A valine near the start of the target's first helix stood out in this binding site, because side chains from two binder helices gathered around it. The target was a putative adaptor protein of the Tim44/TimA family from Brevundimonas sp., possibly a single domain of it, and the starting binder was an 89-residue miniprotein. No binder here was made or assayed, so all structures and binding effects are predictions.

Target sequence: LDAVTLASIAGLRARDPNFDPTRFLEGARQAHETIVRAYASGDRETLKPLLTPHVMASFEGGIAAREARGESEEVEFLHPARADLEMATAEENRAVAKVRFLAELRNRVKASDPSTEEQVEERRVAEVWTFERTLGASDPNWLLARTEPAAA

Starting binder sequence: SDDDDEEEDEENAELFKEIEDLLDKLEEKKKKLGSVKDFSEEDKKKAKEKYDKYIPVLKSFRFIDPEPLSKNASIIKKALKYIKKLLNQ

The two are predicted to dock like this:
């Protein structure tokens, strides 16, 4: 971690003493896998408690479009995604953490017609995900507040 | 002791001033980014990404209480030095 990131983490820990970068990153990696699989399968109940309303609304649009086409999707991680903490900082009343993910995925897409052949694609996906948590609240949970592409 | 407390208060005040001065400089450079005539749109995007990375970090230091600020002063000073070097490139 570079000096700016280390200082940012120190500032966050001064406001949130239970923040541990290693434990946070493992949780973020697990959340990333859960969210990617839930988005592919259209599992809204799994997604809702992990996403801000803004991100949930965006994901809902994509899920609904896939369902309207009669398609189903499964995703496989070819190996555990790489996760690097890019930034962790505390603003006035919330913690913000950015995680860079690199994932290699195999996506399987089927139409509802069983005679239609399954489409399979392998992709390398690089993204930065921004997680947020309200400081001072009893709820320790982080929510995904933003995704953005990263250089692949 | 009172001498230790007074010295710590002076060091914190100097550190806070350095943080605020650097934050002001970053915010000014970000505001002027659109008027840099020799930058491509890609160069402007890369510069904006740097400013957007560092500005929140500096702002977060405003909210640190005096004792944790003093305890973390060394790592914070290293970060300020790093950001200053990048601004001079």
């Amino acid at each position: 971690l570079d000096a700016v990131t280390l200082a940012s983490i120190a500032g966050l820990r001064a406001r949130d003493p239970n923040f541990d970068p290693t434990r946070f990153l493992e949780g973020a990696r697990q959340a990333h896998e859960t969210i990617v699989r839930a988005y592919a399968s259209g599992d809204r109940e799994t997604l809702k408690p992990l996403l801000t309303p803004h991100v949930m609304a965006s994901f809902e649009g994509g899920i609904a479009a896939r369902e309207a086409r009669g398609e189903s999707e499964e995703v496989e991680f070819l190996h555990p995604a790489r996760a690097d903490l890019e930034m962790a900082t505390a603003e006035e009343n919330r913690a913000v953490a950015k995680v860079r993910f690199l994932a290699e995925l195999r996506n399987r897409v089927k139409a509802s017609d069983p005679s239609t052949e399954e489409q399979v694609e392998e992709r390398r996906v690089a993204e930065v995900w921004t997680f947020e948590r309200t400081l001072g609240a009893s709820d320790p949970n982080w929510l995904l507040a933003r995704t953005e592409p990263a250089a692949a | 002791s009172d001498d230790d407390d007074e010295e710590e208060d002076e060091e914190n005040a100097e550190l806070f001033k350095e943080i605020e001065d650097l934050l002001d400089k970053l915010e000014e450079k970000k505001k002027k980014l659109g008027s840099v005539k020799d930058f491509s749109e890609e160069d402007k995007k890369k510069a904006k990404e740097k400013y957007d990375k560092y500005i929140p970090v500096l702002k977060s230091f405003r909210f640190i209480d005096p004792e944790p600020l003093s305890k973390n002063a060394s790592i914070i000073k290293k970060a300020l030095k790093y950001i200053k070097k990048l601004l001079n490139q």

That valine, Val4, lay against binder residues Tyr54 and Val57 of helix 2 and Ala79, Tyr82 and Ile83 of helix 3. The site continued along the target helix past the small Ala7, Ala10, Gly11 and Ala14, and across a strand running from Glu86 to Glu91. Each variant carried binder mutations and was compared with the reference, the best design up to that point.

## Variant 1: F61Y and I75A

Under F61Y and I75A, the interface was predicted to become far weaker. Binder Phe61 had rested on target Ala7, and binder Ile75 on Leu6 and Ala7. The variant could not be placed reliably, so its contacts were unknown. A hydroxyl added to a nonpolar patch and the loss of isoleucine's bulk were both plausible costs.

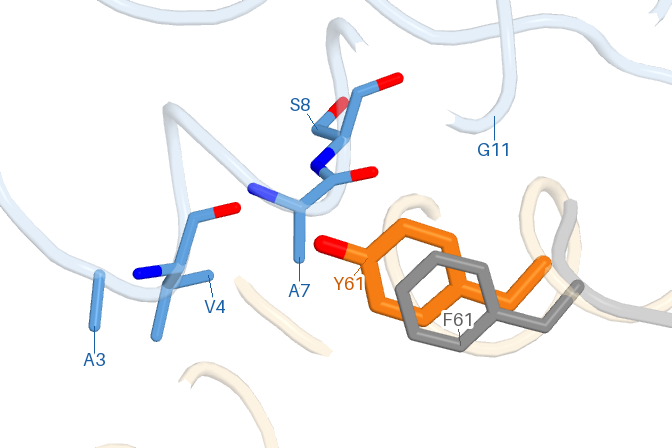
F61Y is overlaid on the earlier design's pose near target Val4, Ala7 and Gly11, with the old side chain gray, the new one orange and target residues blue. In every panel, a dashed line is a polar contact in that particular model; a bond that most other predictions lack is treated as absent in the text.

## Variant 2: N72Q and K78F

The computed verdict on N72Q with K78F was strongly destabilizing for binding. In binder helix 3, Asn72 had met target Ala10, while Lys78 only grazed target Ala3. No trustworthy pose emerged. Both replacements were bulkier, and may have fitted poorly opposite these alanines.

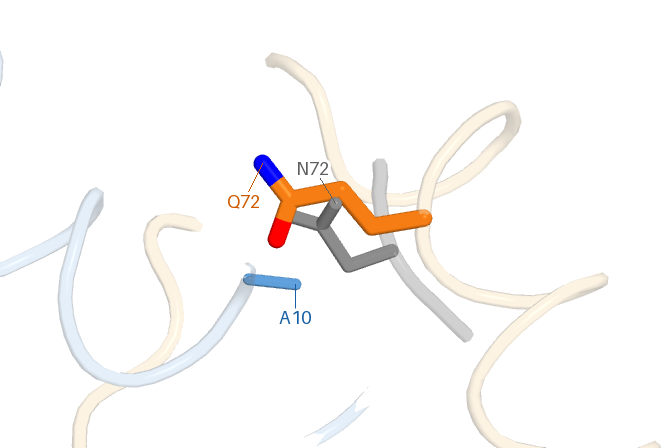
N72Q is shown with target Ala10.

## Variant 3: Y54W and I83F

As a result of Y54W and I83F, much predicted affinity was lost. Both original side chains had touched target Val4, and the variant's binding mode was uncertain. Larger rings can bury more surface, but here they may have crowded an already enclosed valine.

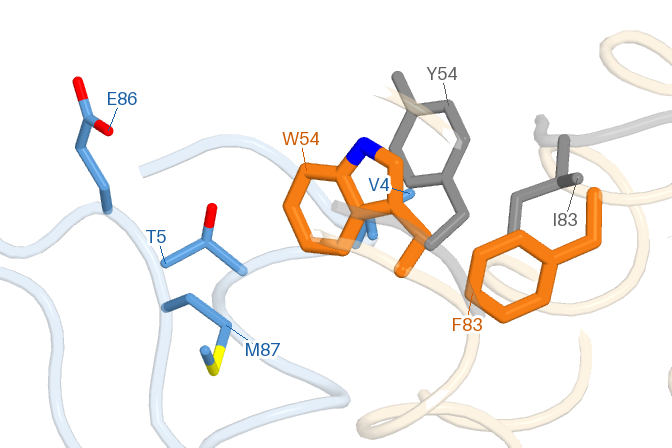
Y54W and I83F are shown with target Val4, Thr5, Glu86 and Met87.

## Variant 4: F61P, I75R, K78Y and I83P

The modelled effect of F61P, I75R, K78Y and I83P was highly unfavorable for binding, and no dependable pose was found. Proline lacks the amide hydrogen that helices rely on, and it entered both binding helices. Arginine also put a charge where isoleucine had covered target Leu6 and Ala7. Any of these could have contributed.

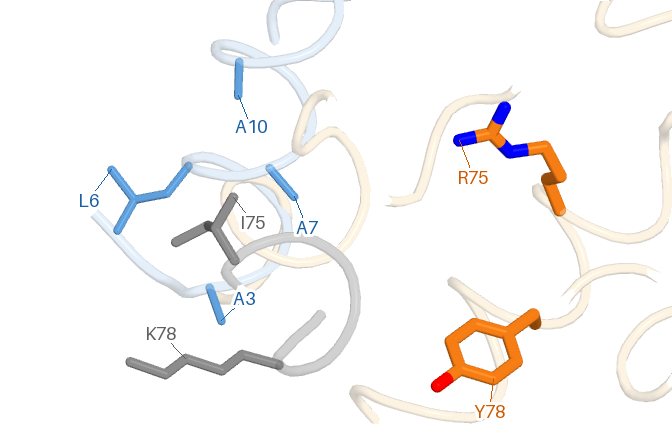
I75R and K78Y are overlaid on the earlier design's pose near target Ala3, Leu6, Ala7 and Ala10.

## Variant 5: K53F and K78Q

For the K53F and K78Q variant, predicted affinity fell relative to the reference. Binder Lys53 had formed a salt bridge with target Asp2, which phenylalanine cannot do. That seemed a likelier cost than altering the marginal contact at position 78, although the pose was too uncertain to check.

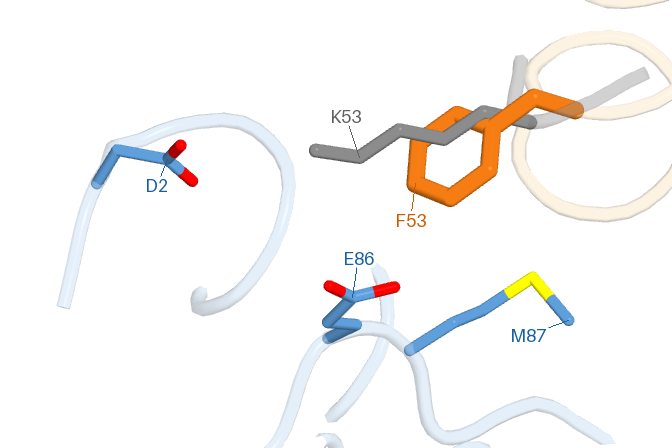
K53F is shown with target Asp2, Glu86 and Met87.

## Variant 6: Y54N, P56I, F61M and N72M

Seemingly, the Y54N, P56I, F61M and N72M variant had lower modelled affinity than the reference. It gave up the aromatic rings facing target Val4 and Ala7, and enlarged the residues near the strand and Ala10. With no reliable placement, the cause remained open.

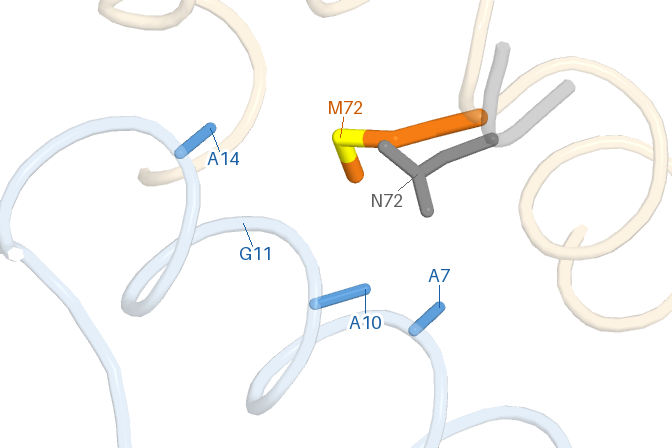
N72M is shown with target Ala7, Ala10, Gly11 and Ala14.

## Variant 7: I64T and P68V

Under I64T and P68V, the computed interface became weaker. Binder Ile64, in a loop, had covered target Gly11 and Ala14, and Pro68 had also met Ala14. The new arrangement was unresolved. Threonine offers less nonpolar surface, and removing proline may have loosened the beginning of helix 3.

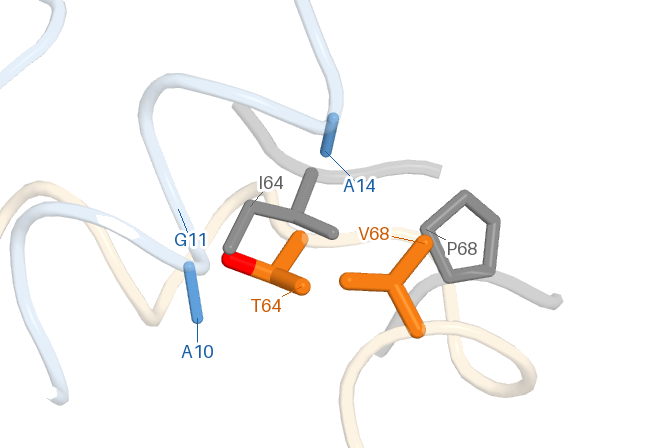
I64T and P68V are shown with target Ala10, Gly11 and Ala14.

## Variant 8: V57N and F63M

V57N with F63M was predicted to be severely destabilizing for binding. Binder Val57 had spanned the target's helix and strand, touching Val4, Ser8 and Met87, while Phe63 had lain against Arg15, Glu91 and Glu92. No credible pose resulted, but a polar amide was probably ill suited to the largely nonpolar setting of position 57.

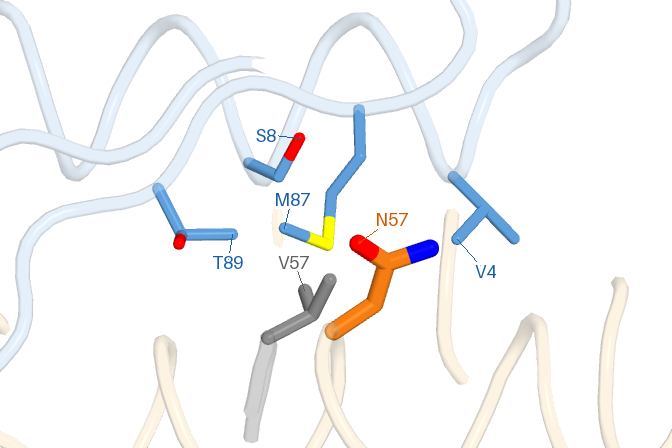
V57N is shown with target Val4, Ser8, Met87 and Thr89.

## Variant 9: P56A, F63L, I64L and A79D

With P56A, F63L, I64L and A79D, a large amount of predicted affinity was lost, and the binder's position was left in doubt. The first three mutations kept nonpolar side chains. The last put a charge where alanine had touched target Val4, making it a natural suspect, though it was not tried alone.

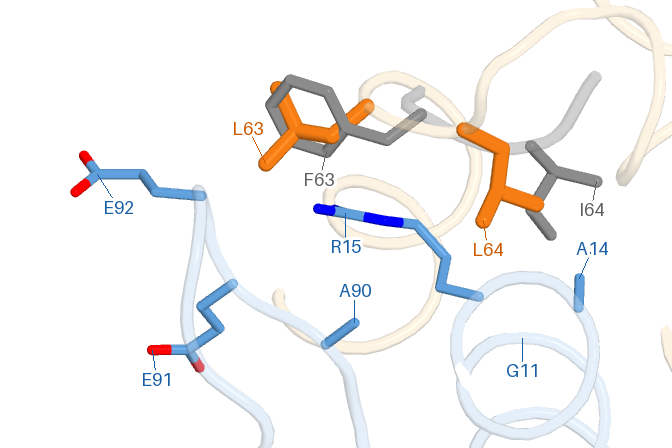
F63L and I64L are shown with target Gly11, Ala14, Arg15, Glu91 and Glu92.

## Variant 10: K78S and Y82E

The computed effect of K78S and Y82E was favorable for binding, and this variant became the reference. Ser78 still brushed target Ala3, and Glu82 kept the contact with Val4, presumably through its methylene groups. Elsewhere, binder Lys53 gained a hydrogen bond to target Thr5, while binder Ser60 lost its bond to Thr89. Smaller side chains may have let the binder settle differently, but the contacts did not clearly explain the gain.

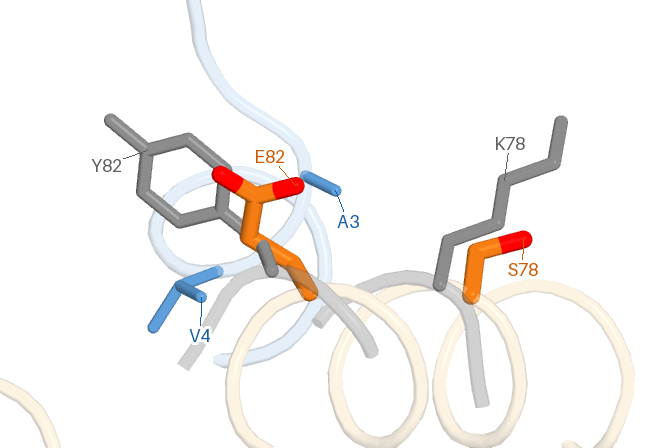
Y82E and K78S are shown with target Ala3 and Val4.

## Variant 11: P56Y and I75M

For the P56Y and I75M variant, modelled affinity dropped below that of the new reference. Pro56 had only skimmed target Thr89, whereas Tyr56 reached Met87, Glu91, Val96 and Lys98 and hydrogen-bonded to Glu91. Met75 retained isoleucine's partners, Leu6, Ala7 and Ala10, but binder Ser60 left target Ala90. The contacts did not account well for the decline, a reminder that touching more residues need not improve a design.

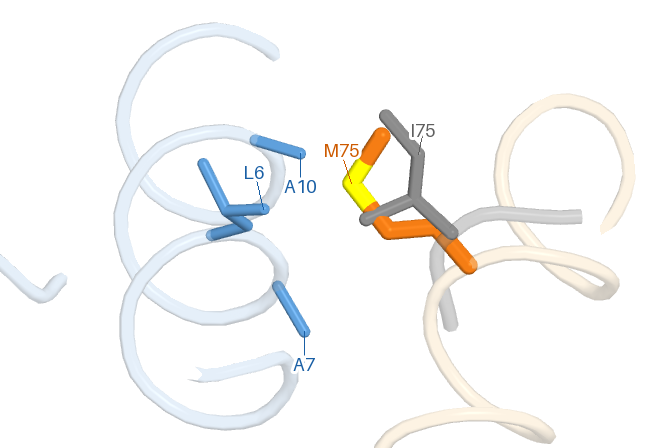
I75M is shown with target Leu6, Ala7 and Ala10.

## Variant 12: K53D, Y54R, F63D and I76M

Predicted affinity appeared lower for the K53D, Y54R, F63D and I76M variant than for the reference. Asp53 lost lysine's links to target Asp2, Val4 and Thr5, and Arg54 scarcely reached Val4. Neither Asp63 nor Met76 held a steady contact. Binder Val57 shifted from Val4 to Ala7, and Phe61 picked up Ala10 and Gly11. The new aspartates may have been repelled by target Asp2, Glu91 and Glu92.

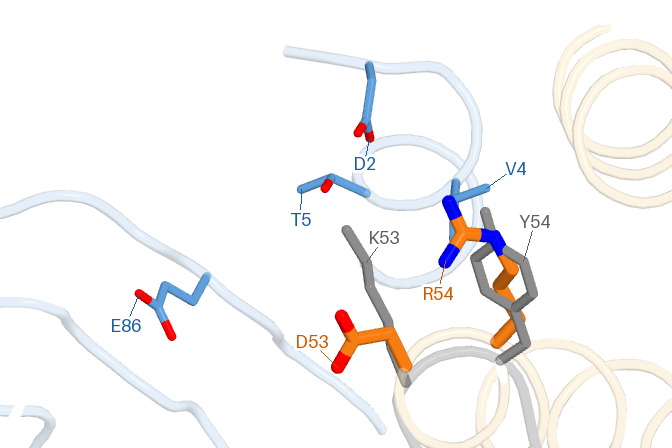
K53D and Y54R are shown with target Asp2, Val4, Thr5 and Glu86.

## Variant 13: K59Q and N72K

Under K59Q and N72K, the interface was expected to become much weaker, and no convincing pose was obtained. Binder Lys59 had made no lasting contact with the target. Suspicion therefore leaned toward position 72, where a long, charged lysine replaced the asparagine beside target Ala10.

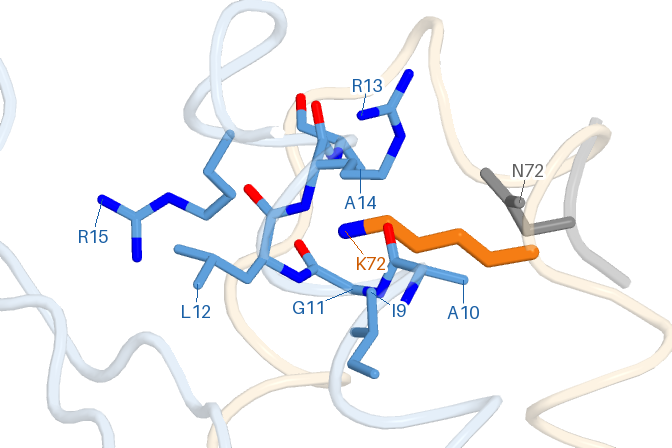
N72K is overlaid on the earlier design's pose near target Ala10, Gly11, Arg13 and Ala14.

## Variant 14: P56A and F61L

The modelled verdict on P56A with F61L was stabilizing for binding, and both were carried into a new reference. Ala56 rested on target Met87, while Leu61 touched Ala7 and Gly11 only lightly. Binder Ser60 traded its packing against Ala90 for a hydrogen bond to that residue's backbone and a contact with Thr89, and Phe63 left Arg15 and Glu91. Removing a proline and a bulky ring may have seated helix 2 better along the strand. P56A had also appeared in variant 9, so its companions there had probably mattered.

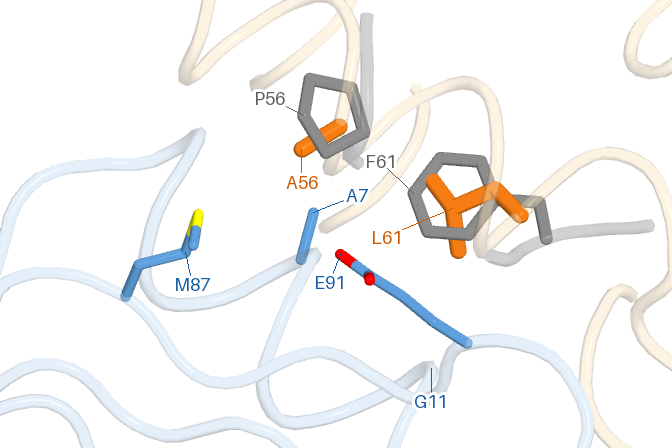
P56A and F61L are shown with target Ala7, Gly11, Met87 and Glu91.

## Variant 15: A79T and I83M

As a result of A79T and I83M, predicted affinity was sharply reduced. Binder Ala79 had sat against target Val4, with Ile83 now at the valine's fringe. The variant had no well-defined pose. Threonine, like aspartate earlier, was larger and more polar than alanine, suggesting limited room at position 79.

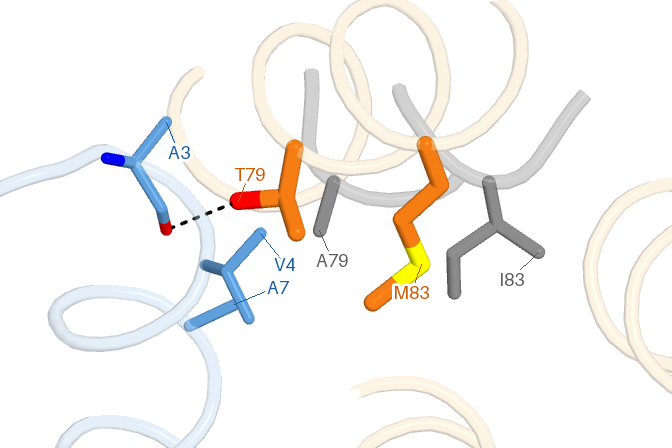
A79T and I83M are shown with target Ala3, Val4 and Ala7.

## Variant 16: K53L and Y54G

The computed effect of K53L and Y54G was very unfavorable for binding. Lys53 had been bridging to target Asp2 and hydrogen-bonding to Thr5 and the Glu86 backbone, and Leu53 offered only a contact with Met87 in return. Gly54 and binder Val57 both lost Val4, although Ala79 gained Ala3. The variant apparently sacrificed a polar anchor along with part of the valine's cover.

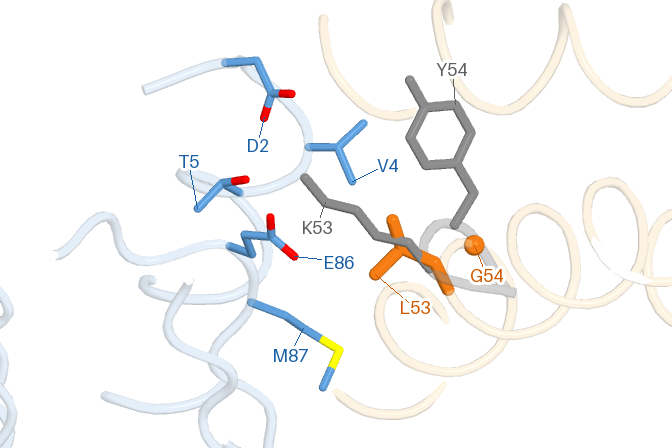
K53L and Y54G are shown with target Asp2, Val4, Thr5, Glu86 and Met87.

## Variant 17: F63Q, I64M, N72V and A79G

For the F63Q, I64M, N72V and A79G variant, predicted affinity rose, making it the reference. Phe63 had no longer been holding the target, whereas Gln63 lay against Glu91 and hydrogen-bonded to the side chain and backbone of Glu92. Position 64 moved from target Ala14 to Gly11, and Val72 kept Ala10. Gly79 lightly touched Ala3, Val4 and Ala7, perhaps allowing the closer approach that brought binder Ile76 onto Ala7. No mutation could be credited alone.

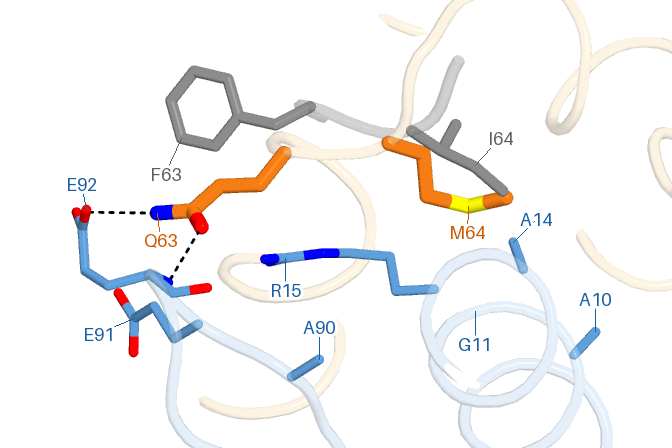
F63Q and I64M are shown with target Gly11, Ala14, Glu91 and Glu92.

## Variant 18: K59R and Q63N

The K59R and Q63N variant seemed to have far lower modelled affinity than the reference. Arg59 lost lysine's faint contact with target Glu91, and Asn63 kept none of glutamine's interactions with Glu91 and Glu92. Asparagine carries the same amide on a chain one methylene shorter, so reach may have been the problem.

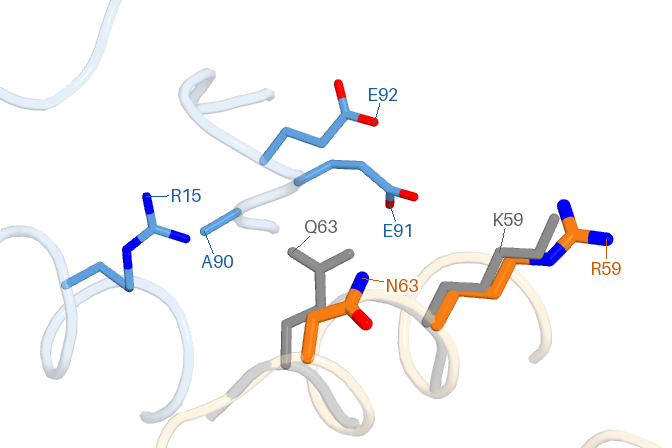
Q63N and K59R are shown with target Arg15, Ala90, Glu91 and Glu92.

## What the predictions favored

Variant 17 was the best design overall, with a confidently modelled interface and much better predicted binding than the start. It carried P56A, F61L, F63Q, I64M, N72V, K78S, A79G and Y82E.

Final binder sequence: SDDDDEEEDEENAELFKEIEDLLDKLEEKKKKLGSVKDFSEEDKKKAKEKYDKYIAVLKSLRQMDPEPLSKVASIIKSGLKEIKKLLNQ

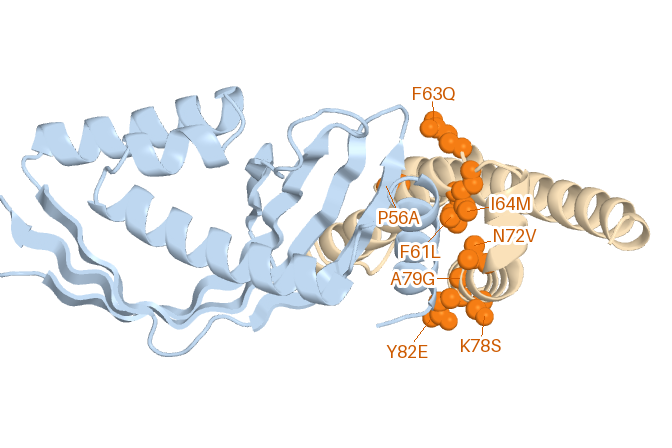
The final complex is shown with the target pale blue, the binder pale orange and the side chains that differ from the start as orange spheres.

Because mutations always came in groups, preferences at single positions remained inferences. The predictions favored enclosing target Val4 with binder Tyr54, Val57, Ile83 and the stem of Glu82, next to very small residues at 78 and 79. Along the rest of the target helix they favored aliphatic side chains: Ile75 on Leu6, Ile76 on Ala7, Val72 on Ala10 and Met64 on Gly11, with Leu61 nearby. On the strand, a small Ala56 joined Val57 against target Met87.

The favored polar groups had specific partners. Binder Lys53 supplied a positive charge for target Asp2 and bonded to Thr5 and the Glu86 backbone, Ser60 bonded to the Ala90 backbone, and Gln63 was long enough to reach Glu92. The predictions argued against replacing Lys53 or Tyr54, adding prolines to the binding helices, placing long side chains at 72 or larger ones at 79, and setting acids opposite the target's own acidic residues.